# Fitting a nanobody to a lysine-rich face of ribonuclease P protein

How do you grip a surface where greasy side chains lie among flexible positive charges? On the ribonuclease P protein component from an unclassified Spiroplasma, a binder must cover a hydrophobic patch while accommodating the lysines around it. Every structure and binding outcome here comes from computation, and none from measurement.

The target: MKNSRIIKKNYEFEKIITKKNFLKNQSFVIYSIKNNENILKYGISVSKKNWKAWERNKIKRQVRSIIWEYIKTSENHSVDIIVMVRKEFEKKSFNENTNEFIKLVNKLRK

The starting nanobody: QVQLQESGGGLVQAGGSLRLSCAASGNTSNIVTVGWYRQAPGKEREFVAGIFMDFLTYYADSVKGRFTISRDNAKNTVYLQMNSLKPEDTAVYYCAVDDPNEERVTESNYYWGQGTQVTVSS

Structure prediction before any mutation:
């Protein structure tokens, strides 16, 4: 099944980082680029430095659920986001991380 | 809230090496990017090298293979090892970090050091 909301892995981090327009809080670093597709597309990055494979898979599942909660409750966005997970994510509940994500992504629209 | 102290600049012959240091103090816990920038006379400040989220290093094309950025977390210090220096590398070098108190990371919100002069003679 094709998921049109998933960004291909060939994004170049160097180009994203050098644009110098991303948001951070305790749980996330989020970079965004406008798209013309009237949908939110996303990629999720979870560091191998901080987490074992099973932990990364668990975190990715949680972050996908958070992103879909945002999509269900928000207006359509024409944006690609790269969601990078910080260490503090594991110290917070799912609801806390959901609130942190929503607050941060809403600032990307402004 | 963040203070940056740069050192290691000087005069060097083409082909030589220098190592720049940037010691950070104050509130450093929420910084996600650390970078080196340079400005030659009559030119705009340009990016040289950076570290993103404490592990991802990246470089301007003009310095790839010659410069290496690194950090010593125990000393809260970032280094720029500059090898095979060229006269075109002559500039004031600045280190910079994003504002730990701001959610939006942009260059307009960066804290900057005072700069250190690097002069490469032919």
């Amino acid at each position: 099944m094709k998921n049109s909301r998933i960004i291909k892995k060939n994004y170049e981090f160097e180009k994203i980082i050098t644009k110098k327009n991303f948001l951070k809080n305790q749980s996330f670093v989020i970079y965004s680029i406008k798209n013309n597709e009237n949908i939110l597309k996303y990629g999720i990055s979870v560091s191998k430095k901080n987490w074992k494979a099973w932990e990364r898979n668990k975190i990715k599942r949680q972050v996908r659920s958070i992103i879909w909660e945002y999509i269900k409750t928000s207006e359509n966005h024409s944006v690609d986001i790269i969601v990078m997970v910080r260490k503090e994510f594991e110290k917070k509940s799912f609801n806390e991380n959901t609130n942190e994500f929503i607050k941060l992504v809403n600032k990307l629209r402004k | 809230q963040v203070q940056l102290q740069e050192s290691g600049g000087g005069l060097v012959q083409a082909g030589g090496s220098l190592r720049l240091s940037c010691a950070a103090s104050g509130n450093t816990s929420n910084i996600v990017t650390v970078g080196w920038y340079r400005q030659a006379p009559g030119k705009e400040r340009e990016f040289v090298a950076g570290i993103f989220m404490d592990f991802l290093t990246y470089y301007a094309d003009s310095v790839k293979g010659r410069f290496t950025i690194s950090r010593d977390n125990a000393k809260n210090t970032v280094y720029l090892q500059m090898n095979s220096l060229k006269p075109e590398d002559t500039a004031v070098y600045y280190c910079a970090v994003d504002d730990p108190n701001e959610e939006r990371v942009t260059e307009s919100n960066y804290y900057w050091g005072q700069g250190t002069q690097v002069t490469v003679s032919s």

Numbering runs sequentially along each chain, without an antibody scheme. Each trial modifies the best design so far and is compared with it.

## The loops over the target's strands

Trial 1 swaps valine 32 to asparagine and proline 100 to methionine. The valine rests on the target's Phe22, Lys24 and Val29, while the proline grazes Lys24. Does the variant gain or lose affinity?

Result: It is predicted to lose heavily, with no reliable binding position. Lost hydrophobic contact or a looser CDR3 could be responsible.

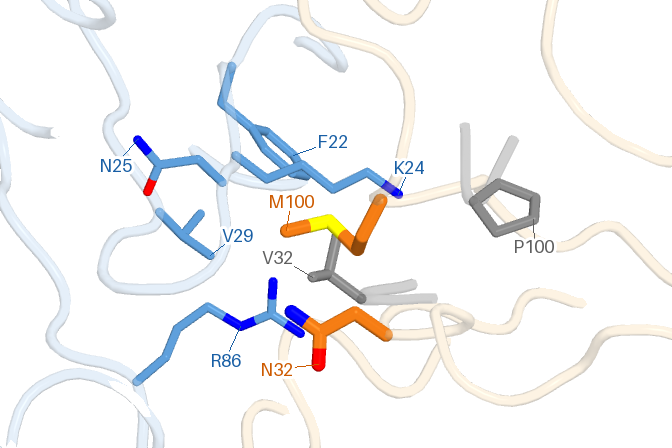
Valine 32 to asparagine and proline 100 to methionine, overlaid on the earlier pose near Phe22, Lys24 and Val29, with old side chains gray, new ones orange and target residues blue. Only one of the repeated predictions is pictured each time, with dashes for its possible hydrogen bonds; the discussion ignores those that don't recur across predictions.

Trial 2 swaps phenylalanine 52 to tyrosine. The original ring lies against the target's Ile17, Phe22, Val29 and Met84. How does affinity respond?

Result: There is no discernible predicted effect, and the swap is dropped. Tyrosine only brushes the target's Lys20 and Tyr31, and binder Glu107 loses its salt bridge. The contacts don't explain the tolerance.

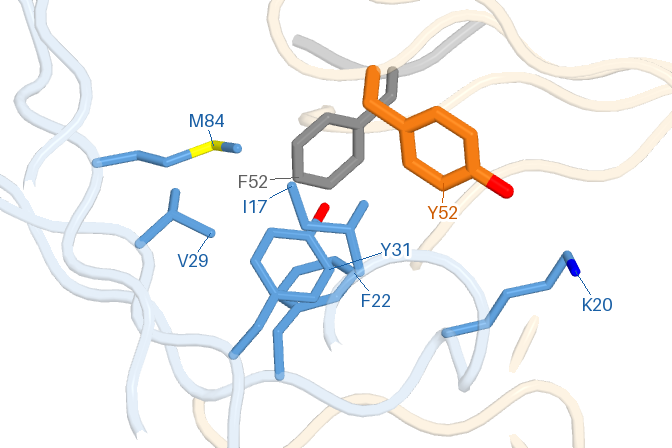
Phenylalanine 52 to tyrosine, among target Ile17, Phe22, Val29 and Met84.

Trial 3 swaps aspartate 54 to leucine, where the aspartate just reaches the target's Lys49. Would this bind better or worse?

Result: About the same, by prediction, so aspartate stays. Neighboring contacts shuffle, but leucine finds no lasting partner, suggesting this side chain matters little.

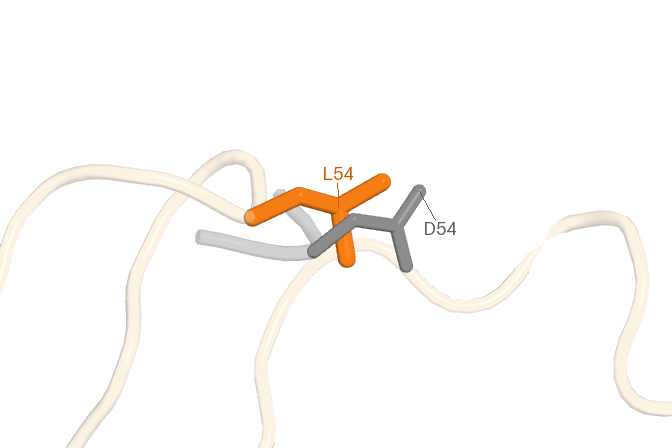
Aspartate 54 to leucine, with no target residue close enough to draw.

Trial 4 swaps asparagine 30 to tryptophan and valine 32 to phenylalanine. The asparagine hydrogen-bonds to the target's Lys24 and Arg86, and the valine still covers Phe22, Lys24 and Val29. Is affinity gained or lost?

Result: It is predicted to fall. Phenylalanine keeps the valine's partners. Tryptophan meets the target's Gln26 and holds Arg86 through a backbone hydrogen bond, but loses the bond to Lys24. Together, the rings may be too bulky.

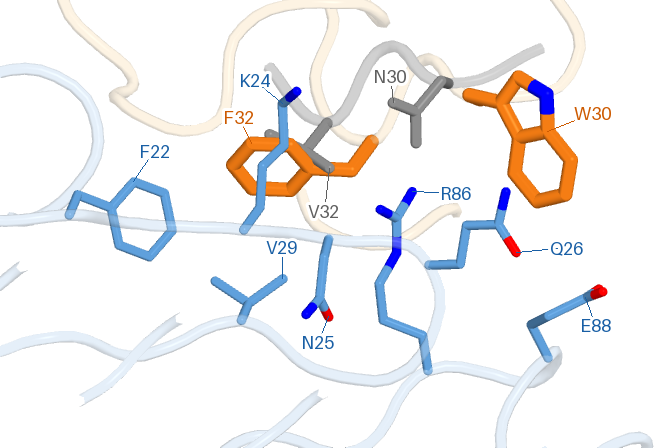
Asparagine 30 to tryptophan and valine 32 to phenylalanine, near target Phe22, Lys24, Gln26 and Arg86.

## CDR3 along the strand edge

Trial 5 swaps threonine 106 to valine. The threonine skims the target's Lys20 and Asn21. What happens to affinity?

Result: Predicted affinity increases, making this the best design so far. Valine settles against the target's Asn21. Replacing a hydroxyl with a methyl may improve packing and favor the extended shape that pairs CDR3 with the target's strand.

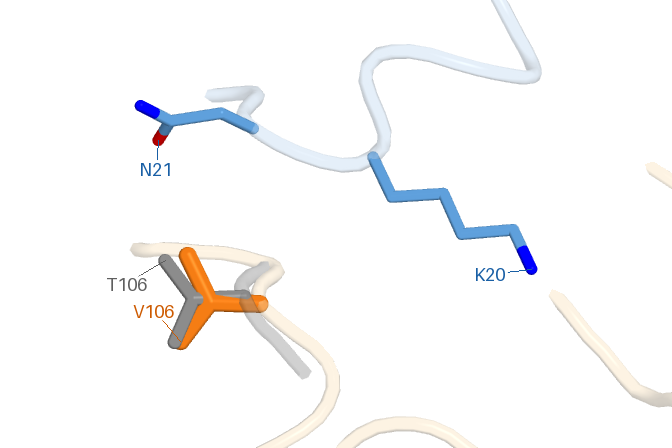
Threonine 106 to valine, beside target Lys20 and Asn21.

Trial 6 swaps asparagine 30 to leucine and proline 100 to tryptophan. Both originals touch the target's Lys24, the proline only lightly, and the asparagine also bonds to Arg86. Is binding better or worse?

Result: Far worse in the prediction, which finds no dependable pose. Leucine's side chain cannot hydrogen-bond, and tryptophan lacks proline's backbone restraint. Either could matter.

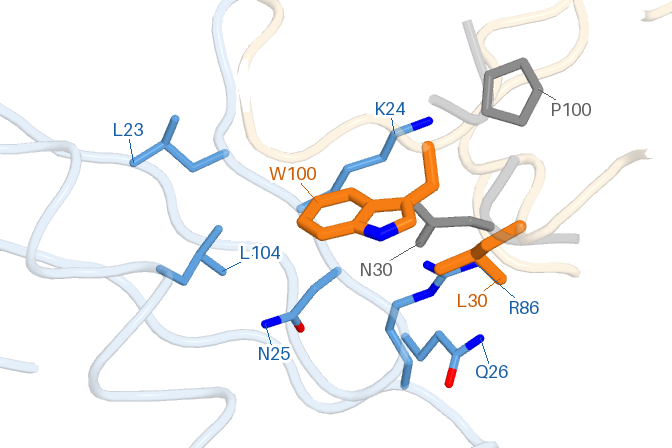
Asparagine 30 to leucine and proline 100 to tryptophan, overlaid on the earlier pose near target Lys24 and Arg86.

Trial 7 swaps aspartate 98 to glutamate and proline 100 to tyrosine. The aspartate forms a salt bridge with the target's Lys24, which the proline grazes. Does affinity rise or fall?

Result: It is expected to fall sharply, and the binder's placement becomes uncertain. Every trial replacing Pro100 has fared this way, hinting that it shapes the loop, though a second swap always accompanies it.

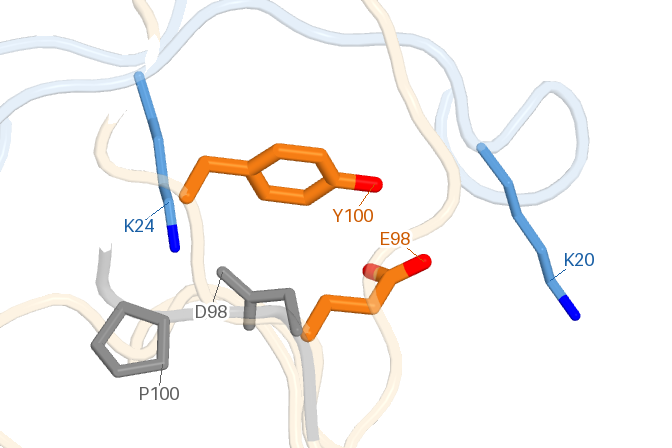
Aspartate 98 to glutamate and proline 100 to tyrosine, overlaid on the earlier pose near target Lys20 and Lys24.

## Around the target's Lys20

Trial 8 swaps threonine 33 to glutamate, at a position with no regular target contact. What is the effect on affinity?

Result: None is discernible in the prediction, so the swap is set aside. Glutamate forms a salt bridge with the target's Lys20, but stripping water from both charges may cancel the benefit.

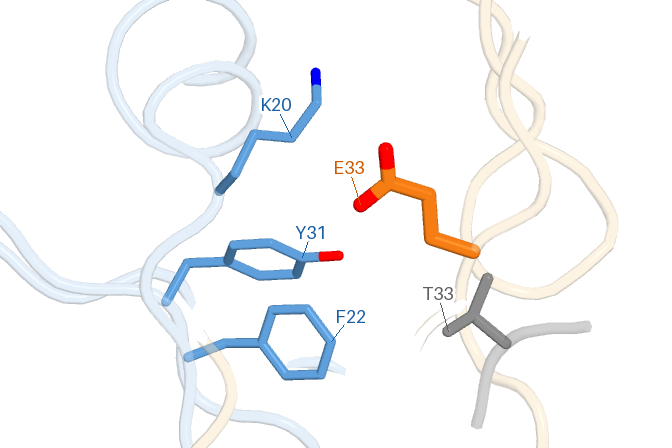
Threonine 33 to glutamate, near target Lys20, Phe22 and Tyr31.

Trial 9 swaps threonine 33 to glutamate again, along with threonine 57 to isoleucine. Thr57 lightly touches the target's Glu14. Would the pair bind better or worse?

Result: Better, as modelled, and both swaps carry forward. Glu33 again pairs with the target's Lys20, while Ile57 has no persistent target contact. Since glutamate alone was neutral, isoleucine seems to contribute, alone or in combination, perhaps by steadying CDR2.

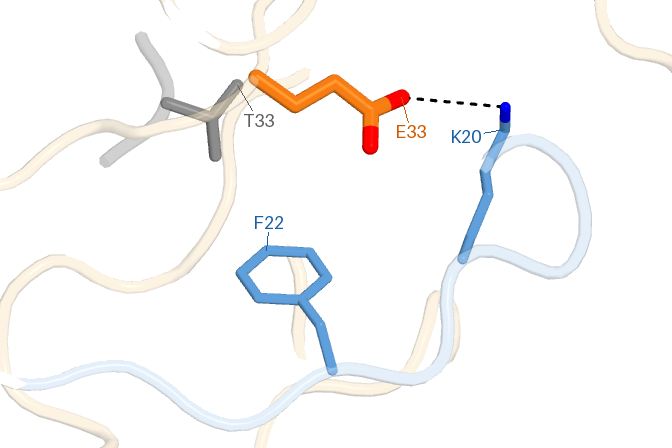
Threonine 33 to glutamate, beside target Lys20 and Phe22.

Trial 10 swaps valine 106 to proline and tyrosine 110 to lysine. Both originals now only skim the target, at Lys20 and Asn21 for valine and at Lys20 and Phe22 for tyrosine. Is affinity gained or lost?

Result: A large loss is predicted. Proline still brushes the target's Asn21, but the new lysine holds nothing. Proline may distort the paired strand, and positive charge may be unwelcome near the target's Lys20.

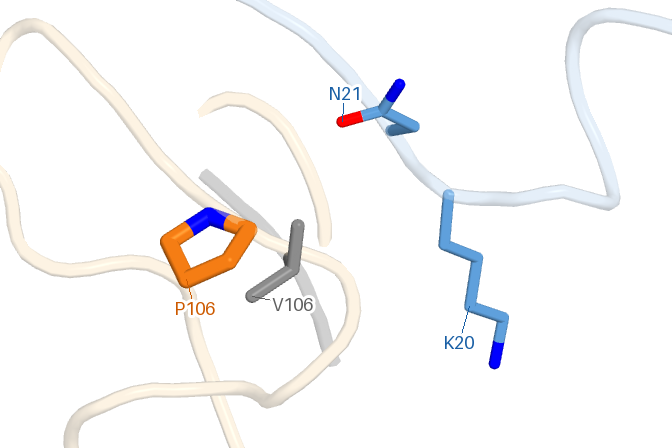
Valine 106 to proline, beside target Lys20 and Asn21.

Trial 11 swaps tyrosine 58 to arginine and glutamate 103 to tryptophan. The tyrosine lies on the target's Glu14, Ile17 and Thr18. The glutamate touches its Leu104, salt-bridges Lys107 and pairs backbones with Lys24. How does affinity change?

Result: Computed affinity decreases steeply. Arginine bridges to the target's Glu14 but leaves Ile17 and approaches the like-charged Lys20. Tryptophan keeps the backbone bond and gives up the salt bridge. Both swaps plausibly worsen the charge match.

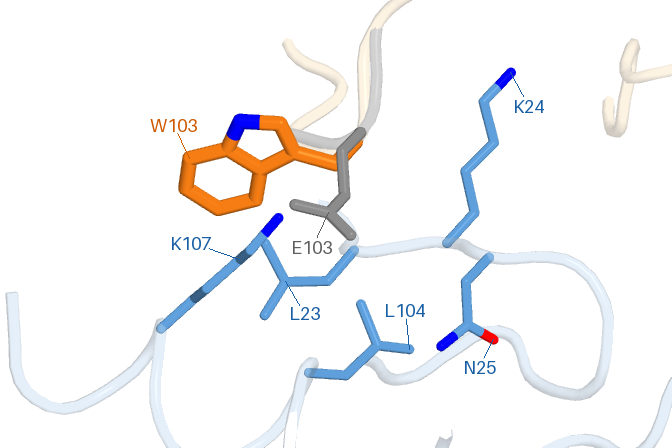
Glutamate 103 to tryptophan, near target Leu23, Lys24, Leu104 and Lys107.

## The hydrophobic patch and its rim

Trial 12 swaps valine 32 to isoleucine and glutamate 102 to arginine. The valine sits on the target's Phe22, Lys24 and Val29, and the glutamate hardly reaches Lys24. Is binding better or worse?

Result: Predicted binding is better, and this becomes the best design so far. Both new residues keep their predecessors' partners. Isoleucine may fill the patch more snugly, but the contacts don't reveal which swap helps.

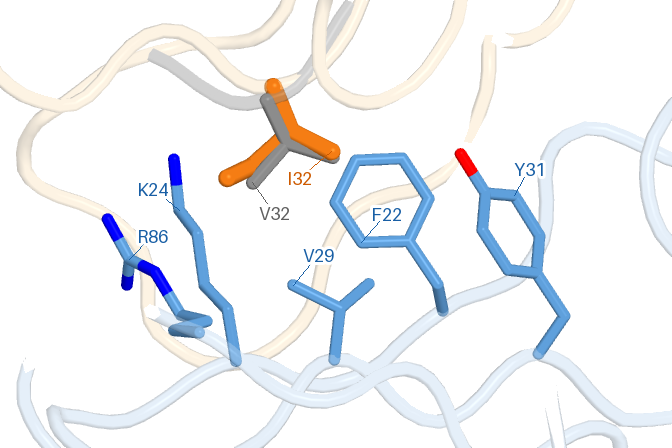
Valine 32 to isoleucine, against target Phe22, Lys24 and Val29.

Trial 13 swaps tyrosine 58 to glycine and tyrosine 110 to aspartate. The first ring covers the target's Glu14, Ile17 and Thr18, and the second leans on Lys20. Does the variant gain or lose affinity?

Result: It is predicted to lose a great deal, with no trustworthy pose. Removing both rings probably sacrifices too much packing.

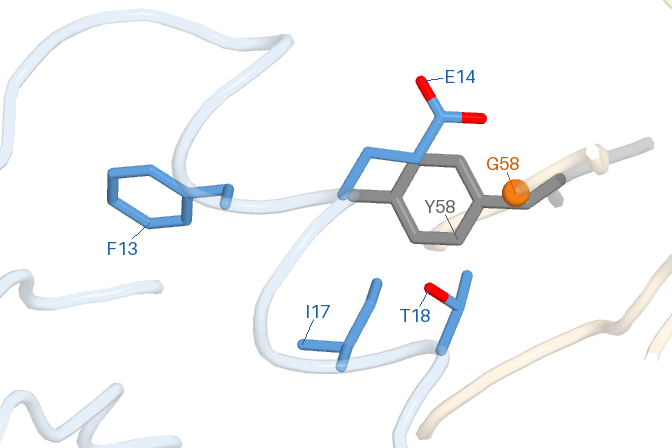
Tyrosine 58 to glycine, near target Glu14, Ile17 and Thr18.

Trial 14 swaps leucine 56 to isoleucine, where the leucine touches the target's Met84. What does that do to affinity?

Result: Nothing discernible is predicted, so leucine stays. Isoleucine makes the same contact, suggesting either hydrophobic shape fits.

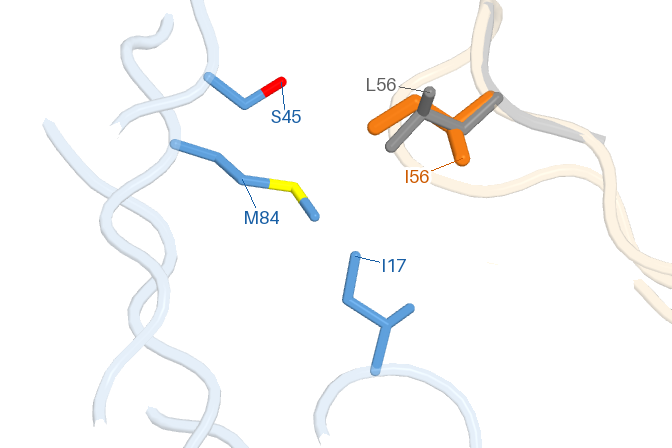
Leucine 56 to isoleucine, near target Ile17, Ser45 and Met84.

Trial 15 swaps isoleucine 32 to tyrosine and phenylalanine 55 to aspartate. The isoleucine covers the target's Phe22, Lys24 and Val29, and the phenylalanine meets Ser47 and Met84. Would this bind better or worse?

Result: Much worse, by prediction. Tyrosine hydrogen-bonds to the target's Arg86 but leaves Phe22 and Lys24. Aspartate bonds to its Ser47 and the backbone of Lys48 and Lys49, but leaves Met84. The new hydrogen bonds apparently cannot repay the lost packing.

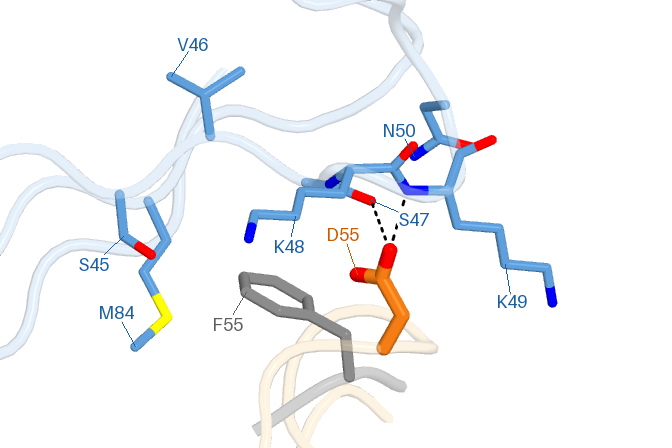
Phenylalanine 55 to aspartate, near target Ser47, Lys48, Lys49 and Met84.

Trial 16 swaps tyrosine 58 to phenylalanine and aspartate 99 to lysine. The tyrosine rests on the target's Glu14, Ile17 and Thr18, while the aspartate makes a backbone hydrogen bond to Lys24. Is affinity gained or lost?

Result: A severe loss is predicted, with no convincing pose. Repulsion from the target's Lys24 is plausible, though the missing hydroxyl could also matter.

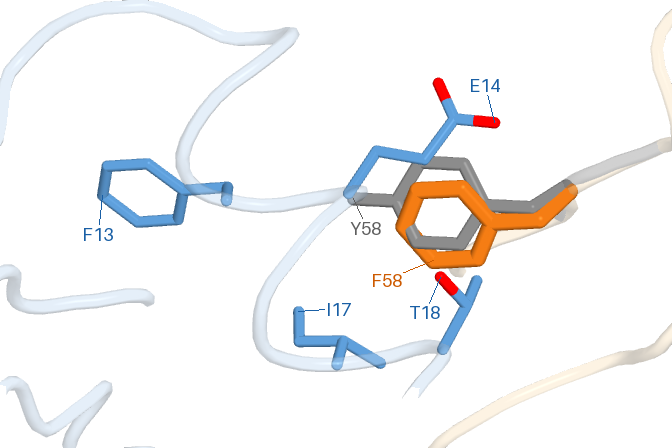
Tyrosine 58 to phenylalanine, overlaid on the earlier pose near target Glu14, Ile17 and Thr18.

## The whole interface

The best design overall comes from trial 12 and carries Ile32, Glu33, Ile57, Arg102 and Val106. It is predicted to bind far better than the starting nanobody, with a confidently modelled interface.

Its sequence: QVQLQESGGGLVQAGGSLRLSCAASGNTSNIIEVGWYRQAPGKEREFVAGIFMDFLIYYADSVKGRFTISRDNAKNTVYLQMNSLKPEDTAVYYCAVDDPNRERVVESNYYWGQGTQVTVSS

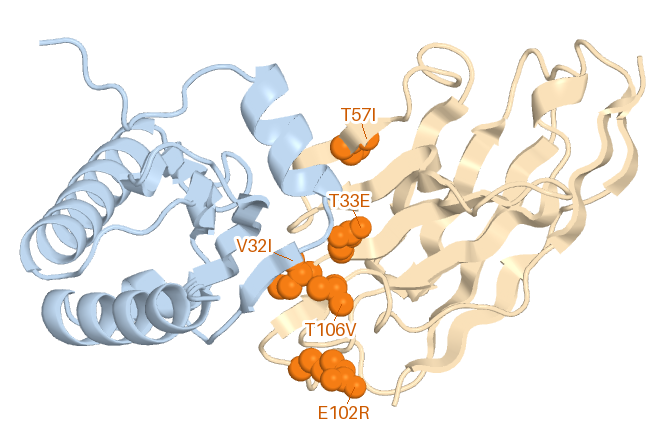
The final complex, target pale blue and binder pale orange, with side chains that differ from the start as orange spheres.

## What this target wants

The predictions favor hydrophobic cover for the target's Ile17, Phe22, Val29 and Met84. The binder supplies it with a branched aliphatic residue at 32, rings at 52, 55 and 58, Met53, and leucine or isoleucine at 56.

They also favor a CDR3 that pairs backbones with the target's Lys20, Phe22 and Lys24, with valine at 106. Binder Asp98 and Glu103 provide acids for the target's Lys24 and Lys107, Asn30 bonds to its Arg86, and Tyr110 shelters its Lys20. An extra salt bridge alone brings no predicted gain, and binder Glu33's is not among the final contacts.

The warnings all come from paired swaps, so individual blame is uncertain. The predictions argue against replacing binder Pro100 or Tyr58, putting aromatic or polar residues at 32, placing proline at 106, and trading hydrophobic packing for hydrogen bonds. Positive charge looks risky at binder positions 58, 99 and 110, although it is accepted at the peripheral 102.